Designing a minibinder for a DUF3793 protein

The target is a DUF3793 domain-containing protein from Eubacteriales, possibly just one domain of it. Its site combines strands, helices and loops, and the binder is a helical protein of 92 residues. Nobody has measured binding here; all structures and outcomes are computed predictions.

Target sequence: MSDKYLVDCCSGTLAAIKCASLFSCTPECDADLNDWIAEKNAELNTRGIHLYVLKRCESCALVYVFRISQLRRTLEDPKNRDFLLRYGYPVGTGDLYLCLSHLKERMRGCSSSTFPHEIGVFLGYPLCDVTGFIDNCGKNYTVSGLWKSYTGKEEAGRTFSRLNKCHHIYWQLWVSGRRSILQLTVAG

Starting binder: RKFKSFRDFENYFIKKFGISRREFREILNRFFRNLEIWFFQGDDIEELLKEKYFKGLRRYFKKRFGIDPEEFREILGLFYEAIYEFFLFVDF

Structure prediction before any mutation:
Amino acid sequence: MSDKYLVDCCSGTLAAIKCASLFSCTPECDADLNDWIAEKNAELNTRGIHLYVLKRCESCALVYVFRISQLRRTLEDPKNRDFLLRYGYPVGTGDLYLCLSHLKERMRGCSSSTFPHEIGVFLGYPLCDVTGFIDNCGKNYTVSGLWKSYTGKEEAGRTFSRLNKCHHIYWQLWVSGRRSILQLTVAG
Amino acid sequence: RKFKSFRDFENYFIKKFGISRREFREILNRFFRNLEIWFFQGDDIEELLKEKYFKGLRRYFKKRFGIDPEEFREILGLFYEAIYEFFLFVDF
């Protein structure tokens, strides 16, 4: 398993700009995946970054990479809690891993028509953009980038630009060997 | 639906492009590098094709395989369905 997925897919999360990120990978076997996840957690937990396997299929794994303090604040927000309650999330427990376990269950056996788009809250997207996407079936957005925004075009556009710039800088620093994953990871 | 298994999906593209299984896995990695983009682009291929990320994939396929835009649209649709049929549905 290569650390390139963390830089290429998760730079905004490493930089503390974004609550969380997703990537997929094609591990050789479950042992290789589990060993790499344990290694990255041991290395990055001190900086507030945690890795969680959301889905394991025959040829791939879906990995959720998140800043635990930011996720906790996200799940404690009353508007987010009210929204997630509609999908059966155990938001009242104060245990974010129970919420992640529920998200994992929501992804089990989903189809294109039943995909749990509430995952956008776990990714740090504004709630209005998540609900806007669901309510409009992905149409009638004001601006598009990493996600589709249904609110102020200028604010969402600035966020997308910031994430793109972060990705470019982080990738160049890592590819050139000037920074390690740990050096690219903001503490917090 | 179109393919009965991930292996059928793999074999189709290996044959179509005349490539190794290893090369096909690199193409998969290129397609699925950033899954957040895939999940939040709406419900049809035309919305996917508007994104910079998918325009980059189209250019890659044209350069690498001589694939025209209409054939790329079809391929993108097959990969979009594969996310849900083989990467999210399939339990091991």

Each mutant is built on, and compared with, the best design so far, called the working design. Mutations are always in the binder, and the residues named as their contacts are the target's.

1. Phe40→Ser + Gly42→Leu alters a ring that lies against His117, Ile119, Gly120, Tyr125, Phe133 and Trp147, and a glycine that only grazes the target. Is binding predicted to weaken or strengthen? It weakens greatly. Ser40 makes little contact, Leu42 meets Phe115, and the binder's Gln41 loses its hydrogen bond to Gly145. Serine probably leaves the patch unfilled, though replacing a flexible loop glycine may also cost something.

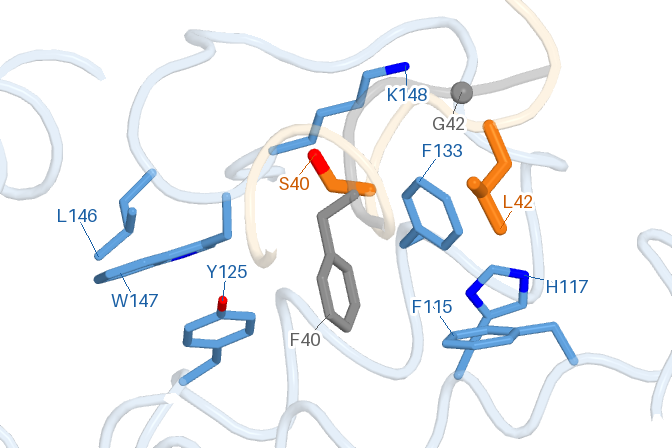
Phe40→Ser + Gly42→Leu near target Phe115, Phe133 and Trp147, with old side chains gray, new ones orange and target residues blue. These views use one predicted model apiece and draw its polar contacts as dashes; the discussion ignores those that don't recur across predictions.

2. In Phe6→Asn + Phe40→Pro + Lys50→Arg, Phe6 starts against Ser59, Phe40 covers the same patch, and Lys50 has no lasting partner. Does this tend to improve or spoil predicted binding? It spoils it badly. The mutant cannot be placed reliably on the target. Proline may disturb the helix at position 40, but the mutations are not tested separately.

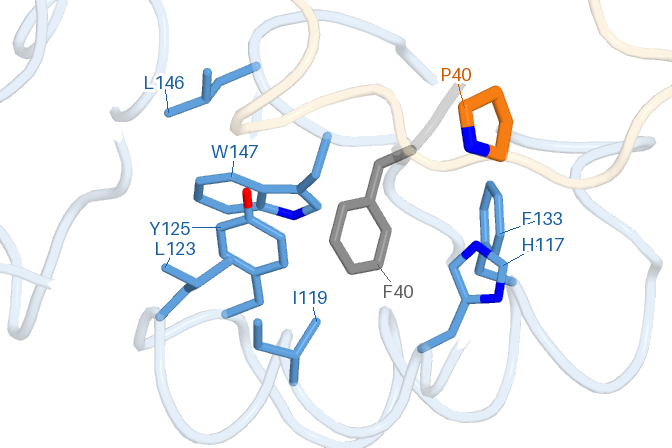
Phe40→Pro, laid onto the earlier design's pose, with target His117, Tyr125, Phe133 and Trp147.

3. Leu35→Trp + Glu36→Ile replaces a leucine touching Ser24 and Leu62, and a glutamate that forms a salt bridge with Lys18 and hydrogen bonds to Tyr125 and the Leu22 backbone. How does it stack up against the working design on predicted binding? Far behind. No dependable pose emerges. Isoleucine cannot make those polar links, and tryptophan may be too bulky.

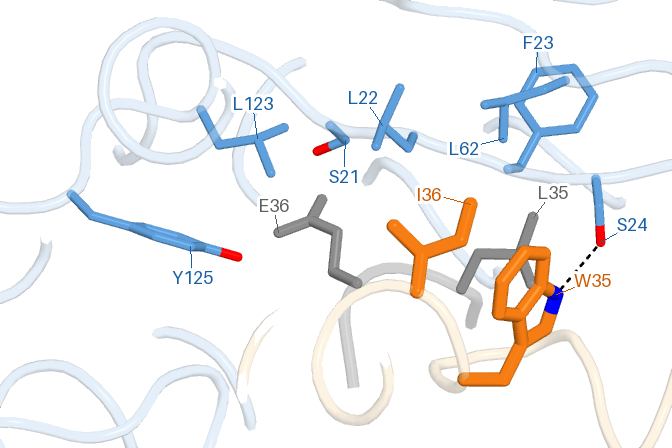
Leu35→Trp + Glu36→Ile beside target Leu22, Ser24, Leu62 and Tyr125.

4. The binder's last residue rests on Arg56, Cys57 and Glu58. After Phe92→Asn, is it expected to bind more or less avidly? More avidly, and this mutant becomes the working design. Asn92 stays against Cys57 and hydrogen-bonds to its backbone. A small polar group plausibly suits this charged edge better than a greasy ring.

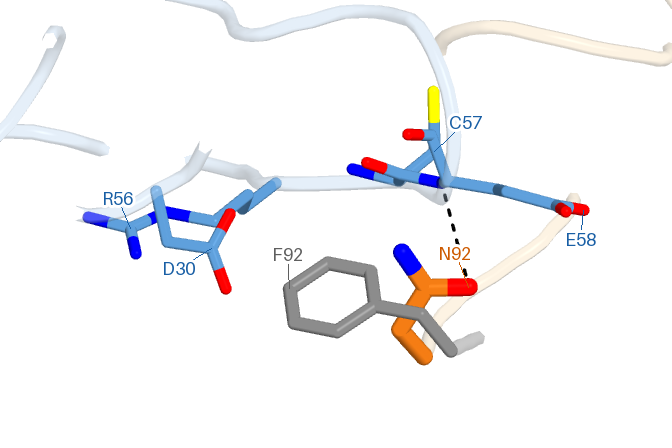
Phe92→Asn with target Arg56, Cys57 and Glu58.

5. Phe39 touches Leu22 and Phe115, with a backbone hydrogen bond to His117, while Glu51 hydrogen-bonds to Ser144. Does Phe39→Trp + Glu51→Asp weaken or strengthen modelled binding? It weakens it. Trp39 reaches further, to Leu62, Met107 and Ile119, but Asp51 has no stable partner. The larger ring may fit awkwardly, or the shorter acid may simply fall short.

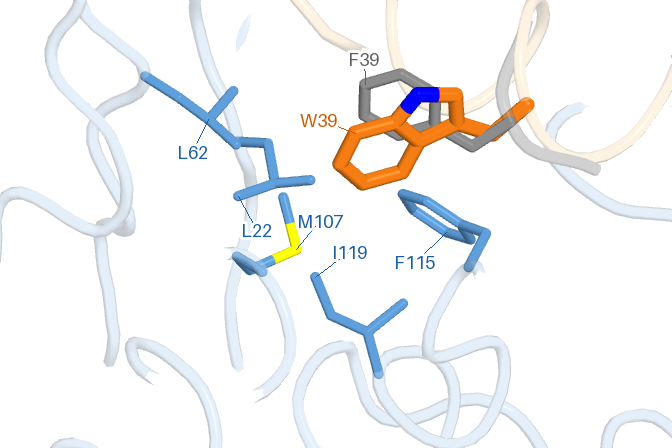
Phe39→Trp among target Leu22, Leu62, Met107, Phe115 and Ile119.

6. Phe6 now contacts Thr26, Ser59 and Cys60, and Ile37 contacts Leu146. Would Phe6→Trp + Ile37→Leu improve or spoil predicted binding? It seems to do neither, and the working design stays. Trp6 keeps Ser59 and Cys60, while Leu37 only brushes Leu146. Both swaps preserve hydrophobic character, which may explain the tolerance.

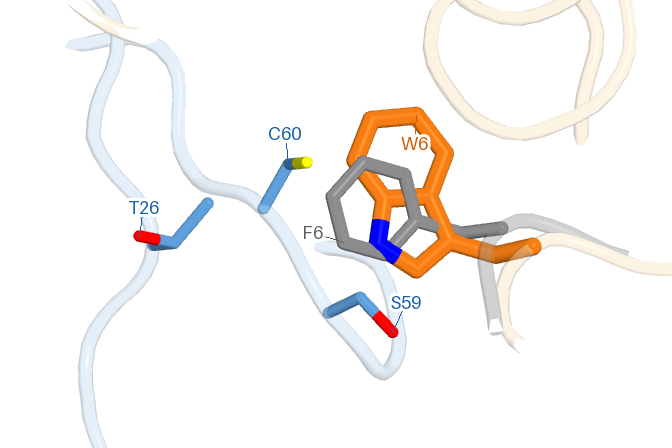
Phe6→Trp with target Thr26, Ser59 and Cys60.

7. Arg7→Asp + Glu36→Met + Asn92→Tyr changes an arginine that skims Glu58, the glutamate paired with Lys18, and the asparagine bonded to Cys57. Where does this mutant stand on predicted binding? Far behind the working design. Its position on the target is uncertain. Losing the charge at 36 is a likely cause, though restoring a ring at 92 could contribute.

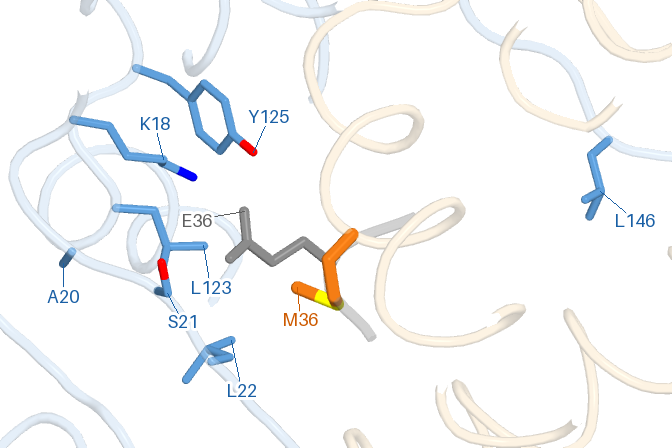
Glu36→Met with target Lys18, Leu22 and Tyr125.

8. Leu35 now leans on Phe23, and Glu51 still bonds to Ser144. With Leu35→Pro + Glu51→Gln, is modelled binding more or less avid? More avid, so both mutations are kept. Pro35 nestles against Leu22, Phe23 and Leu62, Gln51 hydrogen-bonds to the Gly145 backbone, and the binder's Phe32 gains a backbone hydrogen bond to Ser24. Proline often suits the start of a helix, where this one sits, but either mutation could be responsible.

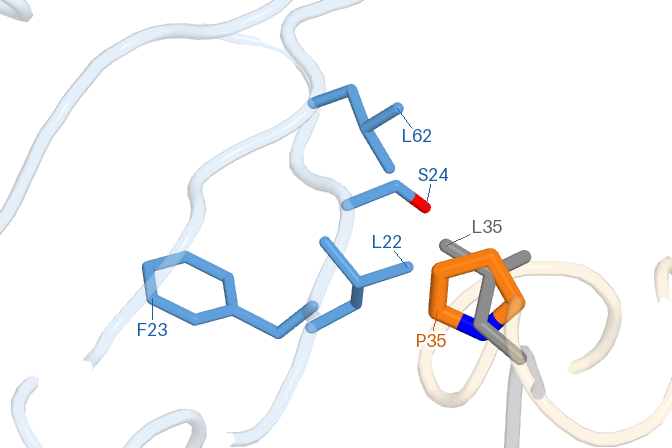
Leu35→Pro with target Leu22, Phe23, Ser24 and Leu62.

9. Glu36→Ile now comes alone, replacing the side chain that links Lys18, Tyr125 and the Leu22 backbone and touches Leu123 and Leu146. Is binding expected to weaken or strengthen? It weakens sharply. Ile36 contacts only Leu22, the pose shifts, and the binder's Phe39 and Phe40 lose contacts with His117. The glutamate's polar network appears to hold this helix in place.

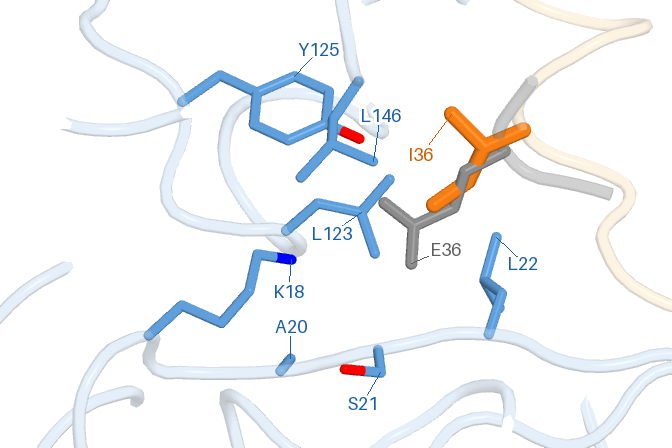
Glu36→Ile with target Lys18, Leu22, Leu123, Tyr125 and Leu146.

10. Tyr84, in the last helix, lies against Ser112 and Phe115. Does Tyr84→Arg tend to help or harm predicted binding? Apparently neither, so it is not adopted. Arg84 hardly reaches Ser112, but the binder's Phe89 picks up Phe115, perhaps compensating.

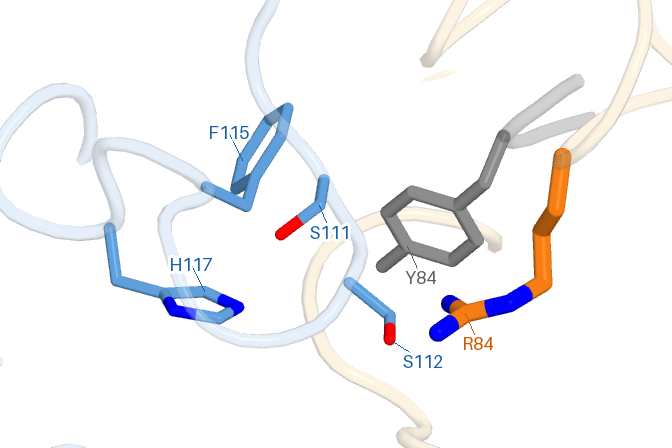
Tyr84→Arg near target Ser112 and Phe115.

11. Phe39 sits against Leu22, Leu62 and Phe115, and Phe87 against Cys60 and Leu62. How does Phe39→His + Phe87→Leu compare with the working design on modelled binding? It trails far behind. His39 keeps only Phe115, and Leu87 touches Ser24 and Cys60. Polar histidine probably suits the hydrophobic surface poorly, though its effect is not isolated.

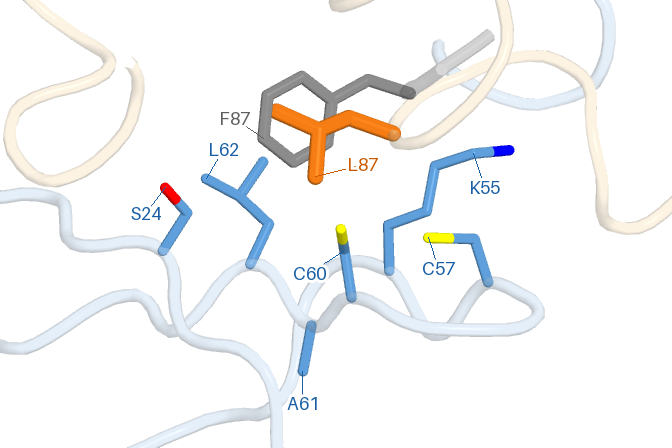
Phe87→Leu with target Ser24, Cys60 and Leu62.

12. Phe40→Ile + Glu47→Ile replaces the ring spanning His117 to Trp147 and a glutamate hydrogen-bonded to Tyr141. Is the mutant predicted to bind more or less avidly? Less avidly. Ile40 retains just Tyr125, and Ile47 has no lasting contact. Both sites seem to give up interactions that a new salt bridge, from the binder's Asp43 to Lys148, does not repay.

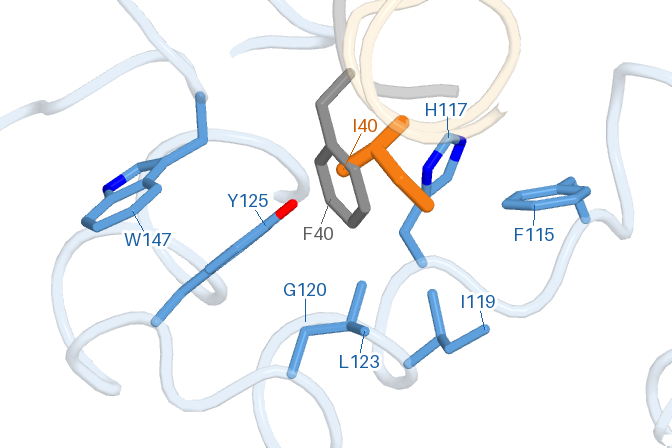
Phe40→Ile with target His117, Ile119, Tyr125 and Trp147.

13. Phe39→Tyr adds a hydroxyl to the ring facing Leu22, Leu62 and Phe115. Does that weaken or strengthen computed binding? It weakens it. Tyr39 keeps the same partners, so the contacts do not explain the loss. Burying a polar group among hydrophobic side chains may be the cost.

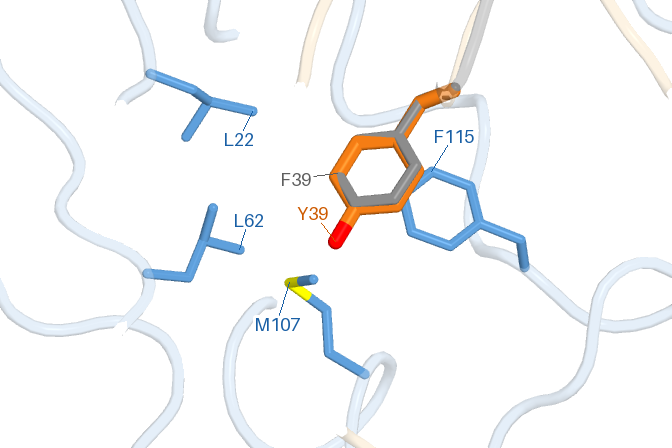
Phe39→Tyr with target Leu22, Leu62, Met107 and Phe115.

14. In Asn29→Asp + Phe40→Gln + Gln41→Tyr, Asn29 starts hydrogen-bonded to Tyr5, Phe40 covers its broad patch, and Gln41 bonds to Ser144 and the Gly145 backbone. Should we expect binding to improve or suffer? It improves, and this becomes the working design. Asp29 keeps Tyr5 and adds a salt bridge to Lys4. Gln40 touches Phe133 and Trp147 and hydrogen-bonds with Lys148, while Tyr41 lies on Ser144 and Lys148 and keeps the Gly145 bond. These gains seem to outweigh the lost ring, though no single mutation can be credited.

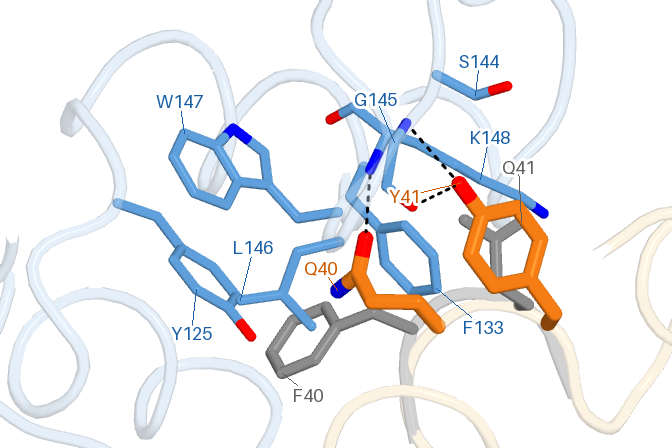
Phe40→Gln + Gln41→Tyr with target Phe133, Ser144, Gly145, Trp147 and Lys148.

15. Asp29→Asn + Glu36→Ile + Asp91→Thr removes the acids paired with Lys4 and Lys18, and another that touches Arg108. How does it stack up on predicted binding? Far behind the working design. Asn29 keeps Tyr5, Ile36 touches Leu22 and Leu123, and Thr91 stays on Arg108, but both salt bridges vanish. Judging by mutant 9, the change at 36 could be enough to explain this.

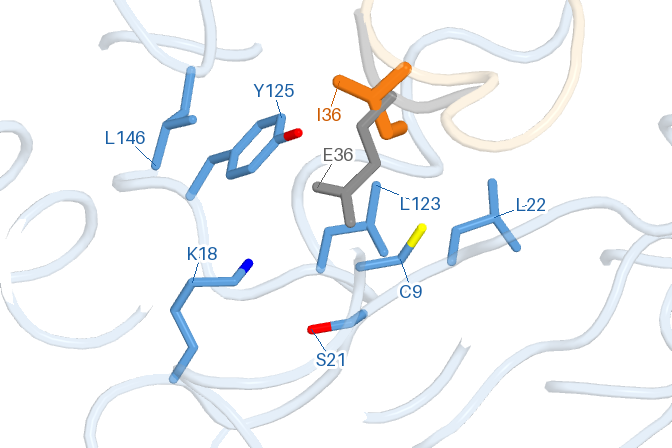
Glu36→Ile with target Lys18, Leu22, Leu123 and Tyr125.

16. Neither Lys52 nor Tyr80 has a regular partner on the target. After Lys52→Tyr + Tyr80→Lys, is binding expected to be more or less avid? More avid, and both mutations carry forward. Tyr52 rests against His167 and hydrogen-bonds to it, while Lys80 makes no lasting contact. Extending the interface along that target helix is the likelier explanation, though the pair is only tested together.

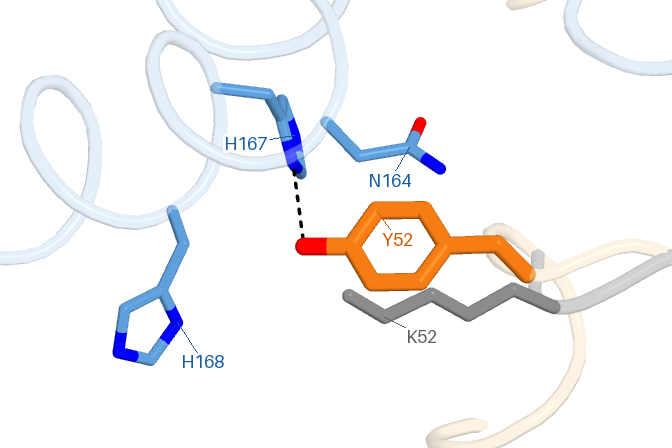
Lys52→Tyr near target Asn164, His167 and His168.

17. Asn92 by now only brushes Arg56, Cys57 and Glu58. Does Asn92→Gln weaken or strengthen predicted binding? Neither; it holds steady, and Asn92 stays. Gln92 just grazes Arg56, suggesting that either amide serves at this loosely held end.

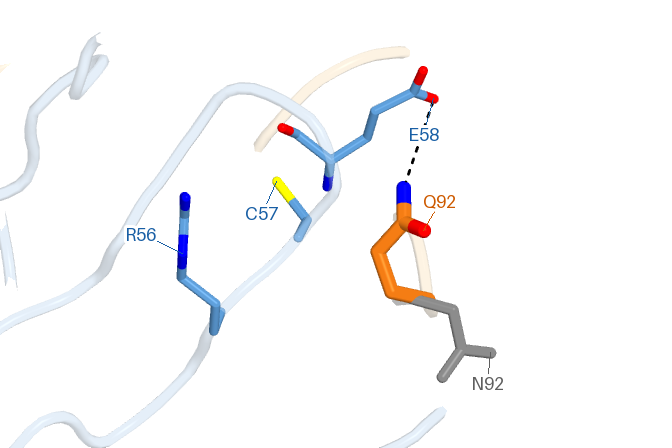
Asn92→Gln with target Arg56, Cys57 and Glu58.

18. Phe6 no longer has a steady contact, while Phe87 touches Thr26, Ser59 and Cys60. Does Phe6→Leu + Phe87→Ile improve or spoil modelled binding? It seems to do neither, and the working design is unchanged. Leu6 also lacks a partner, and Ile87 keeps Cys60. A smaller hydrophobic group appears sufficient at 87, which points to His39 as the main trouble in mutant 11.

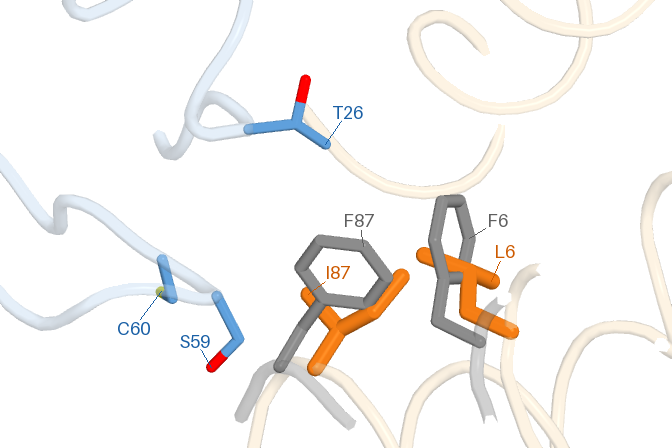
Phe6→Leu + Phe87→Ile near target Thr26, Ser59 and Cys60.

The best design overall is mutant 16. It carries Asn29→Asp + Leu35→Pro + Phe40→Gln + Gln41→Tyr + Glu51→Gln + Lys52→Tyr + Tyr80→Lys + Phe92→Asn, and is predicted to bind far better than the start, with a confidently modelled interface.

Final binder: RKFKSFRDFENYFIKKFGISRREFREILDRFFRNPEIWFQYGDDIEELLKQYYFKGLRRYFKKRFGIDPEEFREILGLFKEAIYEFFLFVDN

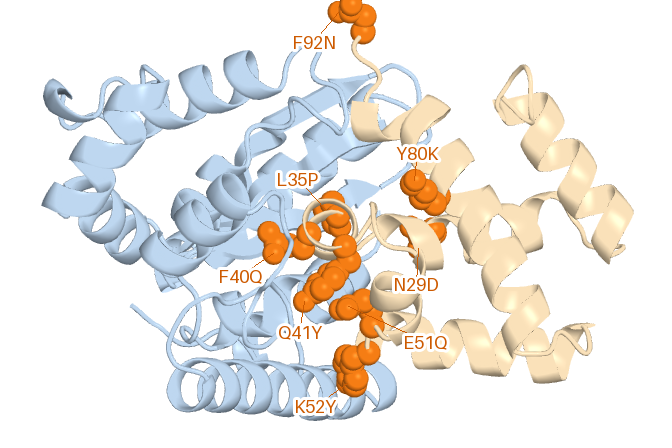
The final complex, with the target pale blue, the binder pale orange and side chains that differ from the start as orange spheres.

The predictions most clearly favor glutamate at binder position 36, engaging the target's Lys18, Tyr125 and Leu22 backbone, and phenylalanine at 39, against the target's Leu22 and Phe115. Around this core, with evidence only from combined mutations, they favor proline at 35 on the target's Leu22 and Phe23, aspartate at 29 facing its Lys4, glutamine at 40 and tyrosine at 41 beside its Lys148, and tyrosine at 52 on its His167. A polar amide is preferred to phenylalanine at 92, while binder positions 6, 37, 84 and 87 tolerate some change.

They argue against hydrophobic replacements at 36 and against larger or more polar rings at 39. Mutants with serine, proline or isoleucine at 40 also fare worse, although each carries other changes.